A binder for this site on an Arthrobacter GIY-YIG domain-containing protein faces a problem of mixed chemistry. Helices and neighboring strands present aliphatic and aromatic side chains interspersed with glutamates. Covering the former releases ordered water, whereas covering the latter costs hydration that polar partners must repay.

Target sequence: MPFAYMLRCSDGSYYVGSTQNLEIRLAQHQTGEGAAYTRRRRPVELVWFEEYARVDEAFAREKQVQGWSRAKREALIAGRYADLPRLSANRGSHGRQ

The starting binder is a nanobody, numbered sequentially along its chain: QVQLVESGGGLVQPGGSLRLSCAASGIISRILIAGWYRQAPGKQRELVARSPEFGPPKYADSVKGRFTISRDNDKSTVYLQMNSLKPEDTAVYYCNIFVQNRDDFWTENSWGQGTQVTVSS

Structure prediction before any mutation:
Amino acid sequence: MPFAYMLRCSDGSYYVGSTQNLEIRLAQHQTGEGAAYTRRRRPVELVWFEEYARVDEAFAREKQVQGWSRAKREALIAGRYADLPRLSANRGSHGRQ
Amino acid sequence: QVQLVESGGGLVQPGGSLRLSCAASGIISRILIAGWYRQAPGKQRELVARSPEFGPPKYADSVKGRFTISRDNDKSTVYLQMNSLKPEDTAVYYCNIFVQNRDDFWTENSWGQGTQVTVSS
Repeated sequence: MPFAYMLRCSDGSYYVGSTQNLEIRLAQHQTGEGAAYTRRRRPVELVWFEEYARVDEAFAREKQVQGWSRAKREALIAGRYADLPRLSANRGSHGRQ
Repeated sequence: QVQLVESGGGLVQPGGSLRLSCAASGIISRILIAGWYRQAPGKQRELVARSPEFGPPKYADSVKGRFTISRDNDKSTVYLQMNSLKPEDTAVYYCNIFVQNRDDFWTENSWGQGTQVTVSS
């Protein structure tokens, strides 16, 4: 079962990933066998995830969320999908110059 | 370490209703994904309803509009409201939950032992 997911690390930072087995992958992160970033920032908390039909869809979502600002990631965690276009417009105004 | 107690099954006439409950015990802080599966004799276990913590619930096509999954996080309990029951809904219904421990954020996927639902005249 493909998932994209986000972890809140012990230092308050976020880690975004994708996996075909969420339970196994979360265990790897908590035991230090997941990623170098999360290994030194344990324990990690699963704060968001979405299921996809295909592996490439979950991977594409991972890459998308990895490019988001903290404000957009916080909106995702809060389940405020309707706010994402508004938050993105402010960032776009800054970067279009 | 998570124990699930399912209840609410039984014998009901076509068109009737049942409410299944699945109470989780142990060191549980959050239910990440709640689900109900069913298995009829001689058939494979199939998804009935799944409710992630984020996003809308998903239902098997055969139960859409008739079944509703819900949860009470304060009681660590998951429900399946089954309305307009049909003989083809006869099966053992299994609760499945994916939970996160509050203290160390460890996660566990757990299954109930099943509750029988029989729809017949």

All structures and binding outcomes here are computational estimates, and none has been measured.

In the starting model, the binder's CDR1 and CDR2 loops gather around target Phe49, with binder Arg50 forming a salt bridge to target Glu51. CDR3 covers the helical stretch from target Leu22 to Thr31 and reaches Pro43 through Leu46. Each mutant is built on and compared with the baseline, the best design up to that point.

## Mutant 1: position 103

As long as the mutation of aspartate 103 to glycine is included, the binder is predicted to outbind the starting design. Neither residue holds a steady target contact from this CDR3 position. Elsewhere, binder Lys58 gains a salt bridge to target Glu51 and binder Gln100 packs against target Leu46, while the backbone of binder Asn109 loses its hydrogen bond to target Glu23. The benefit may be indirect, through a more flexible loop or less negative charge near an acidic surface. This mutant becomes the baseline.

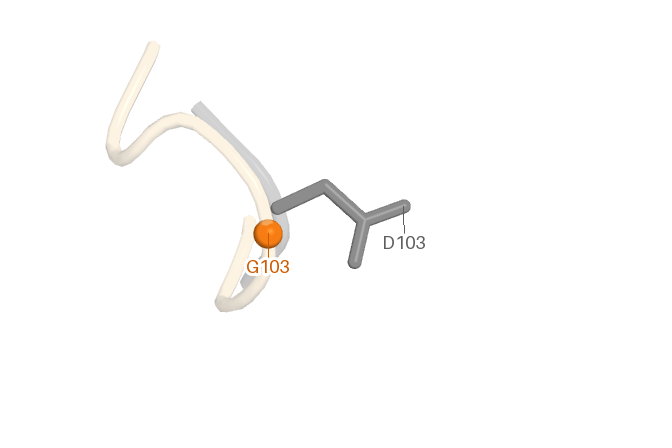
Aspartate 103 to glycine, with the old side chain gray and the new residue orange; target residues, blue in these close-ups, are too distant to appear here. In every panel, a dashed line is a polar contact in that particular model; some don't hold up in repeat predictions, and the text doesn't count them.

## Mutant 2: positions 50 and 53

Relative to the baseline, changing arginine 50 to lysine and glutamate 53 to aspartate seems to favor complex formation in the model. Both CDR2 mutations preserve charge and contacts: Lys50 still pairs with target Glu51, and Asp53 still rests against target Phe49. Binder Phe54 now also reaches target Ile77, so the smaller side chains may let the loop settle closer. Their contributions cannot be separated, and both are carried forward.

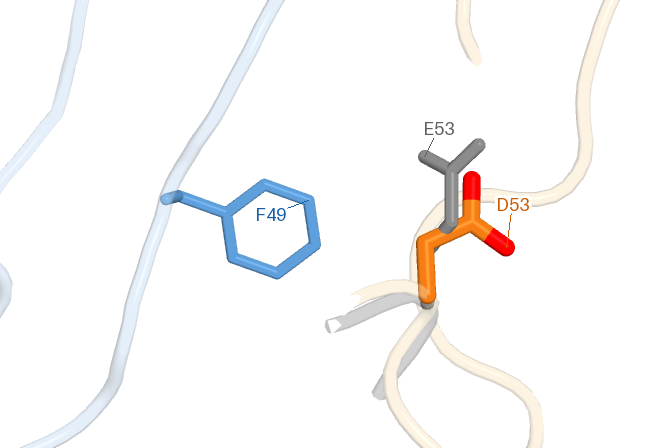
Glutamate 53 to aspartate, beside target Phe49.

## Mutant 3: position 54

The predicted affinity conferred by changing phenylalanine 54 to tyrosine trails that of the baseline by a wide margin. In the baseline, this CDR2 ring lies against target Val47, Trp48, Phe49 and Ile77; with tyrosine, no reliable binding arrangement emerges. The only addition is a hydroxyl group, which suggests that this nonpolar patch lacks either room or a hydrogen-bonding partner for it. Phe54 stays.

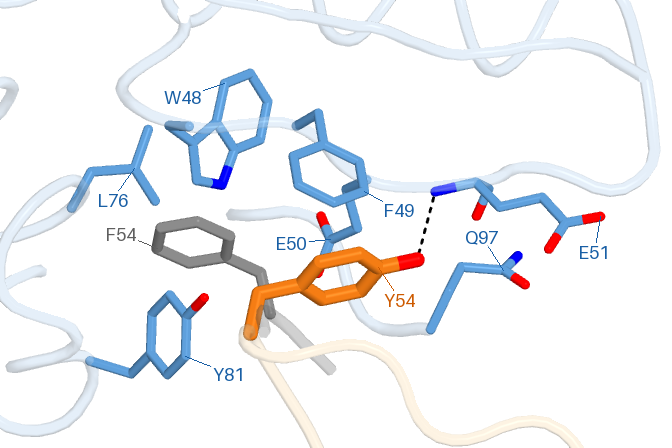
Phenylalanine 54 to tyrosine, among target residues including Trp48, Phe49, Leu76 and Tyr81.

## Mutant 4: positions 50 and 54

There is reason to expect that changing lysine 50 to glutamine and phenylalanine 54 to tyrosine makes binding much weaker. The complex cannot be modelled with confidence. Glutamine lacks the charge that paired with target Glu51, but Tyr54 alone already produces such a result, so this mutant says little about position 50. Neither mutation is kept.

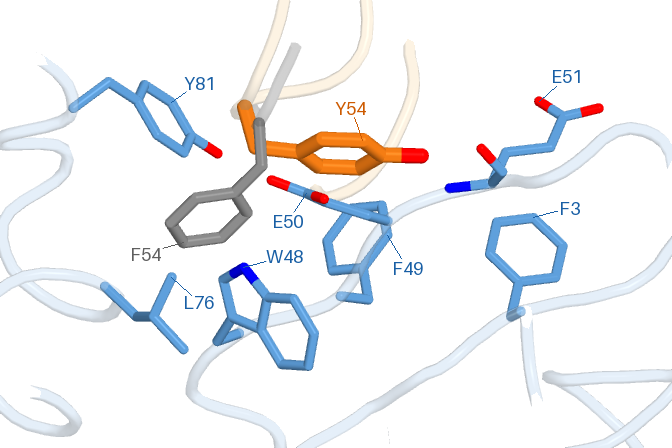
Phenylalanine 54 to tyrosine, overlaid on the baseline pose near target Trp48, Phe49, Leu76 and Tyr81.

## Mutant 5: positions 32 and 104

With leucine 32 changed to arginine and aspartate 104 to glutamate, interaction with the target is predicted to be strongly disfavored. Binder Leu32, in CDR1, packs against target Leu46 and Phe49, whereas Asp104, in CDR3, only grazes target Gln30 and Pro43. The mutant has no dependable pose. A charge placed against hydrophobic side chains is the likelier cause, although Glu104 may contribute. The baseline stands.

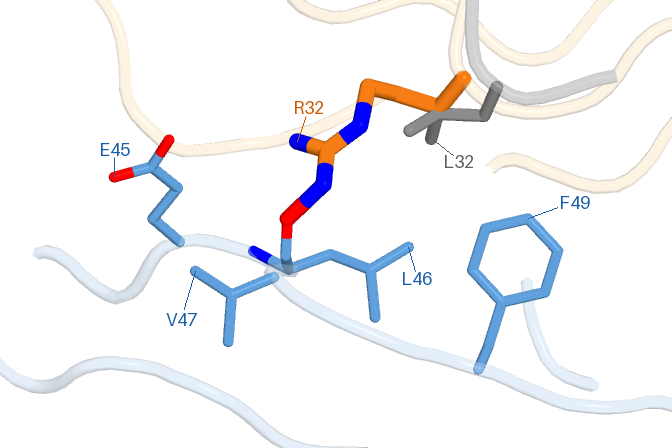
Leucine 32 to arginine, near target Glu45, Leu46, Val47 and Phe49.

## Mutant 6: position 98

A binder carrying the mutation of phenylalanine 98 to leucine is expected to fall far short of the baseline. The CDR3 ring lies on target Leu22 and Glu23, and with leucine the binder's placement becomes uncertain. Hydrophobicity alone appears insufficient: a branched side chain probably cannot reproduce the ring's reach and flat face against the helix. Phe98 is retained.

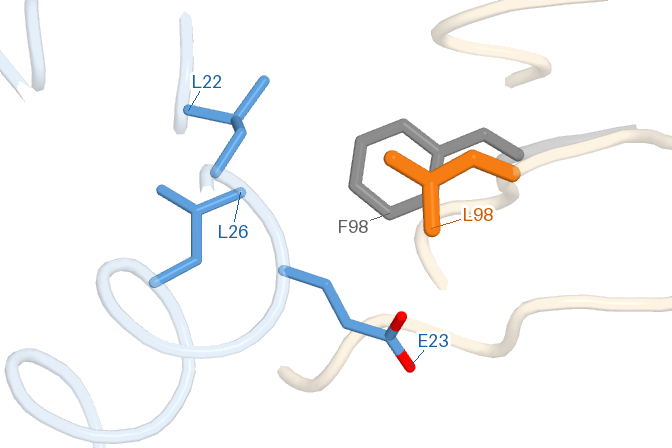
Phenylalanine 98 to leucine, facing target Leu22, Glu23 and Leu26.

## Mutant 7: positions 30 and 53

Compared with the baseline, changing arginine 30 to tyrosine and aspartate 53 to glutamine seems to disfavor the modelled complex. In CDR1, Arg30 hydrogen-bonds to the backbone of target Leu46, whereas Tyr30 bonds to target Glu45. Gln53 keeps the contact with target Phe49. However, binder Phe54 loses target Ile77 and binder Thr107 loses target Leu26, hinting at a looser fit for which either mutation could be responsible. Both are set aside.

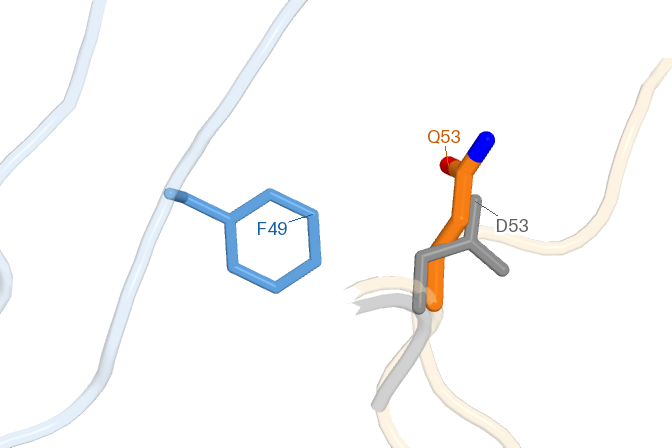
Aspartate 53 to glutamine, beside target Phe49.

## Mutant 8: position 100

The computed affinity after changing glutamine 100 to leucine lies far below that of the baseline. This CDR3 glutamine both packs against target Leu46 and hydrogen-bonds to its backbone; the mutant yields no trustworthy complex. Leucine offers nonpolar surface but no amide, so it plausibly covers a backbone polar group without satisfying it. Gln100 remains.

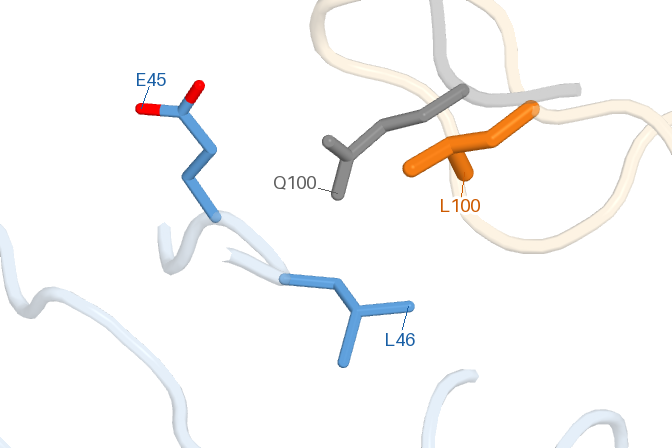
Glutamine 100 to leucine, next to target Glu45 and Leu46.

## Mutant 9: positions 50 and 54

Changing lysine 50 to histidine and phenylalanine 54 to arginine can be expected to make binding much weaker. No convincing pose is found. Histidine, mostly neutral, is a poor salt-bridge partner for target Glu51, while arginine brings charge to the patch around target Trp48. The second change seems more damaging, given the sensitivity of position 54, but neither is isolated and neither is kept.

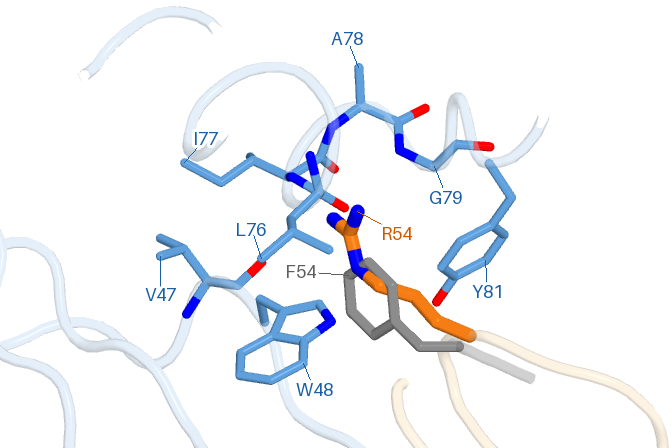
Phenylalanine 54 to arginine, overlaid on the baseline pose near target Val47, Trp48, Leu76, Ile77 and Tyr81.

## Mutant 10: positions 57 and 108

With proline 57 changed to threonine and glutamate 108 to tryptophan, interaction with the target is predicted to be favored. Position 57, in CDR2, has no steady target contact before or after, and position 108, in CDR3, only brushes target Glu23 in either form. Binder Arg30 loses its hydrogen bond to target Leu46, and binder Leu32 its packing there. The contacts do not explain the gain, though relief of repulsion with Glu23 or a freer CDR2 backbone might. Both mutations enter the baseline.

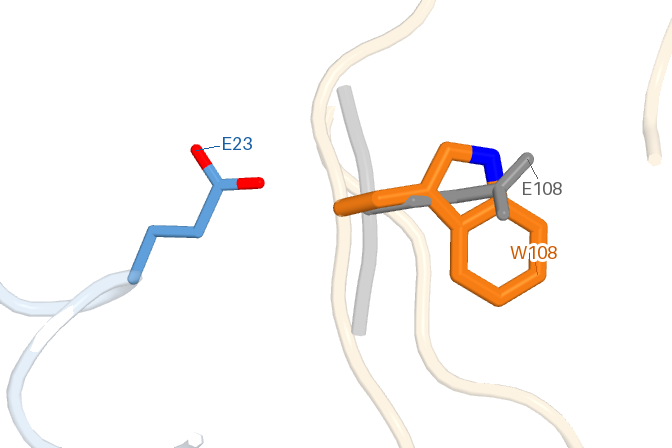
Glutamate 108 to tryptophan, near target Glu23.

## Mutant 11: positions 54 and 109

As long as it includes the mutations of phenylalanine 54 to valine and asparagine 109 to lysine, the binder is predicted to underperform the baseline severely. Phe54 covers target Val47, Trp48 and Phe49, and Asn109 in CDR3 now bonds to target Glu23 through both backbone and side chain. The mutant cannot be placed reliably. Valine is probably too small for the patch, although Lys109 may share the blame. The baseline is unchanged.

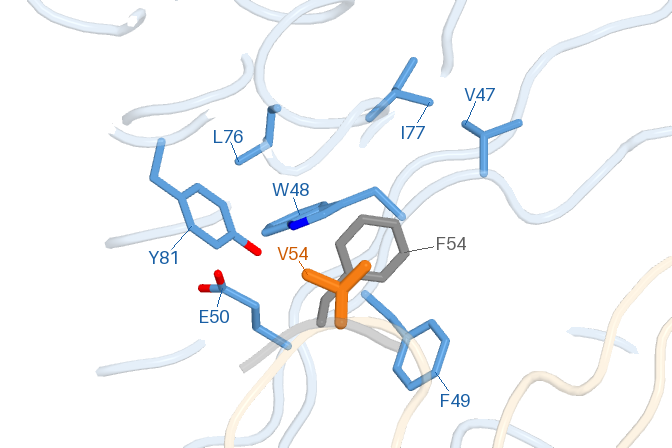
Phenylalanine 54 to valine, among target residues including Val47, Trp48, Phe49 and Ile77.

## Mutant 12: positions 104 and 108

Relative to the baseline, changing aspartate 104 to asparagine and tryptophan 108 to phenylalanine seems to leave predicted complex formation essentially unaffected. Position 104 still just skims target Gln30 and Pro43, and position 108 skims target Glu23. Such peripheral residues apparently need neither the charge nor the larger ring. With no clear gain, the mutations are not adopted.

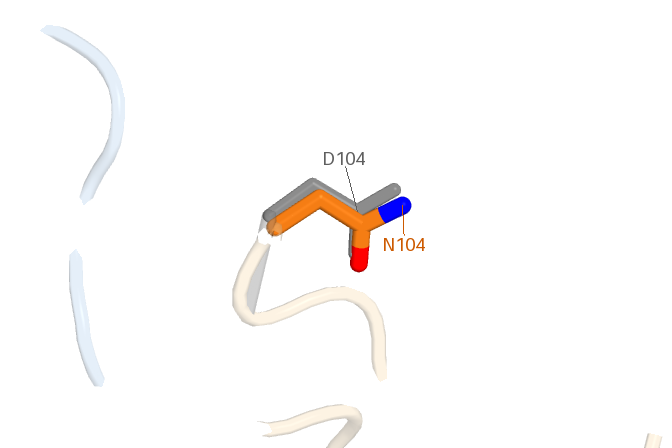
Aspartate 104 to asparagine, with no target residue near enough to be shown.

## Mutant 13: positions 55 and 109

The modelled affinity conferred by changing glycine 55 to aspartate and asparagine 109 to serine roughly equals that of the baseline. In CDR2, Gly55 hardly meets target Glu50; Asp55 packs against it, bringing like charges together, and hydrogen-bonds to the backbone of target Glu51. Ser109 gives up the bonds to target Glu23.

Elsewhere, the backbone of binder Asp104 bonds to target Gln30, and binder Phe105 gains packing on target Ala27 and Gln30. Binder Lys58 loses its salt bridge, and Gln100 its hold on target Leu46. Gains and losses appear to cancel, and the baseline stands.

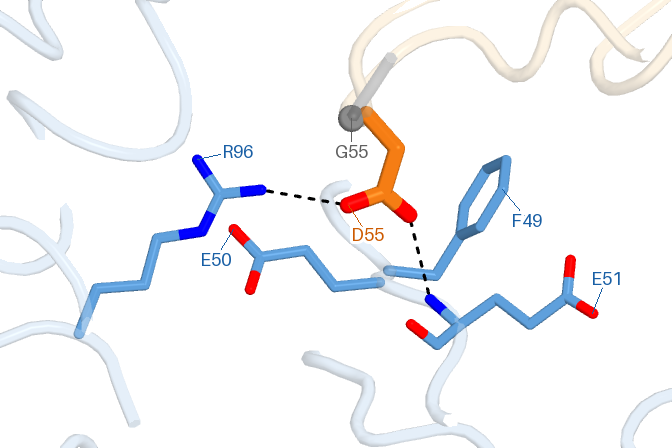
Glycine 55 to aspartate, near target Phe49, Glu50 and Glu51.

## Mutant 14: position 32

There is reason to expect that changing leucine 32 to aspartate makes binding far weaker. Leucine packs on target Phe49, and its replacement leaves no well-defined complex. A short carboxylate is costly to dehydrate and gains little from an aromatic neighbor. Together with the Arg32 mutant, this suggests that the position suits neither sign of charge. Leu32 stays.

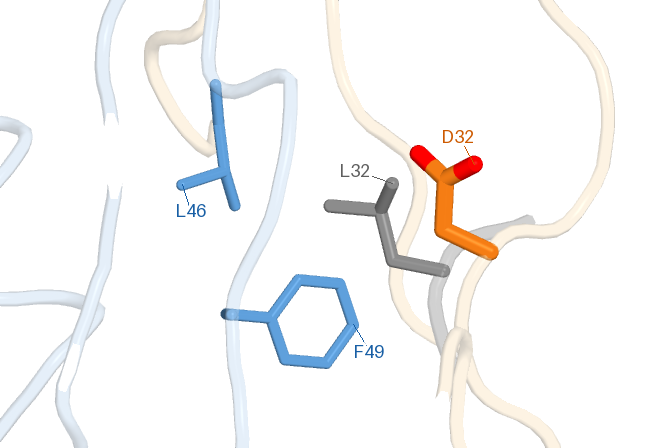
Leucine 32 to aspartate, overlaid on the baseline pose beside target Leu46 and Phe49.

## Mutant 15: position 50

With lysine 50 changed to glutamine, interaction with the target is predicted to be about the same. The salt bridge to target Glu51 dwindles to a glancing contact. It therefore seems dispensable, perhaps because binder Lys58 also pairs with that glutamate. This points to Tyr54 as the main liability in mutant 4, although that baseline differed. Lys50 is retained.

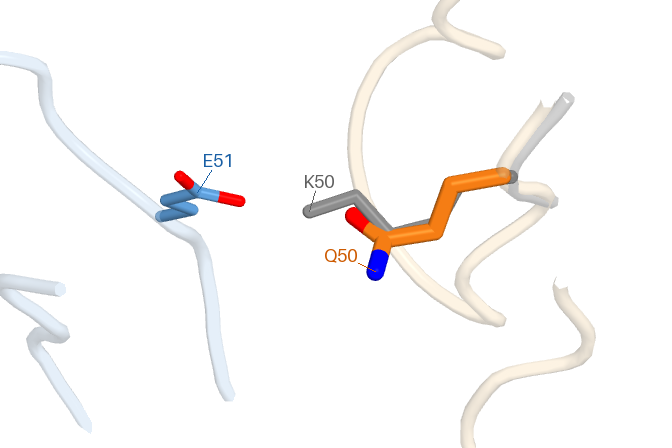
Lysine 50 to glutamine, beside target Glu51.

## Mutant 16: positions 30 and 98

A binder with arginine 30 changed to glutamate and phenylalanine 98 to tryptophan is expected to bind far less well than the baseline. Arg30 lightly touches target Leu46 and Val47, whereas Glu30 has no steady contact. Trp98 keeps target Leu22 and Glu23 but exchanges Leu26 for Phe3, and the pose shifts. Binder Trp108 now packs on target Glu23, while Lys58 loses its salt bridge and Asn109 its side-chain bond to Glu23. The larger ring may displace the binder, or the added negative charge may be unwelcome. Neither mutation is kept.

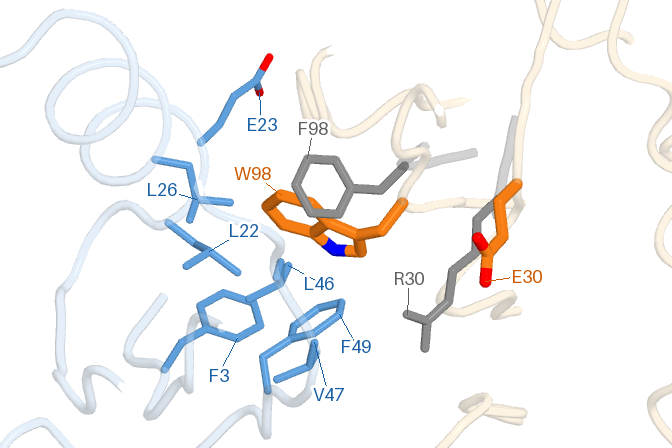
Phenylalanine 98 to tryptophan and arginine 30 to glutamate, with target residues including Phe3, Leu22, Glu23, Leu26 and Leu46.

## The resulting design

The best design overall is mutant 10, which differs from the start by Lys50, Asp53, Thr57, Gly103 and Trp108. Its interface is modelled with confidence, and it is predicted to bind far better than the starting nanobody.

Final sequence: QVQLVESGGGLVQPGGSLRLSCAASGIISRILIAGWYRQAPGKQRELVAKSPDFGPTKYADSVKGRFTISRDNDKSTVYLQMNSLKPEDTAVYYCNIFVQNRGDFWTWNSWGQGTQVTVSS

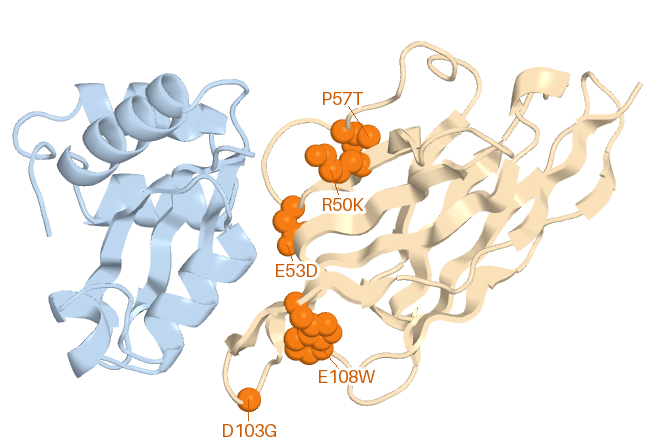
The final complex, with the target pale blue, the binder pale orange and the side chains that differ from the start as orange spheres.

The predictions favor close-fitting nonpolar contacts in two regions. On the target strand from Val47 to Phe49, they favor phenylalanine at binder position 54 and an uncharged, hydrophobic residue such as leucine at 32, flanked by Ile33 and Asp53. On the helix bearing target Leu22, Glu23 and Leu26, they favor phenylalanine at 98. Between these regions, glutamine at 100 offers both packing and a backbone hydrogen bond to target Leu46. Binder Phe105, Trp106 and Thr107 extend the interface, though their own requirements are untested.

The salt bridge from position 50 and the hydrogen bonds from 109 appear more negotiable. The predicted gains come from conservative or peripheral changes, including two mutants that remove an acidic residue from CDR3. What the models counsel against is disturbing the core: a hydroxyl at 54 and probably any change of size there, a charge at 32, or leucine in place of the ring at 98 or the amide at 100.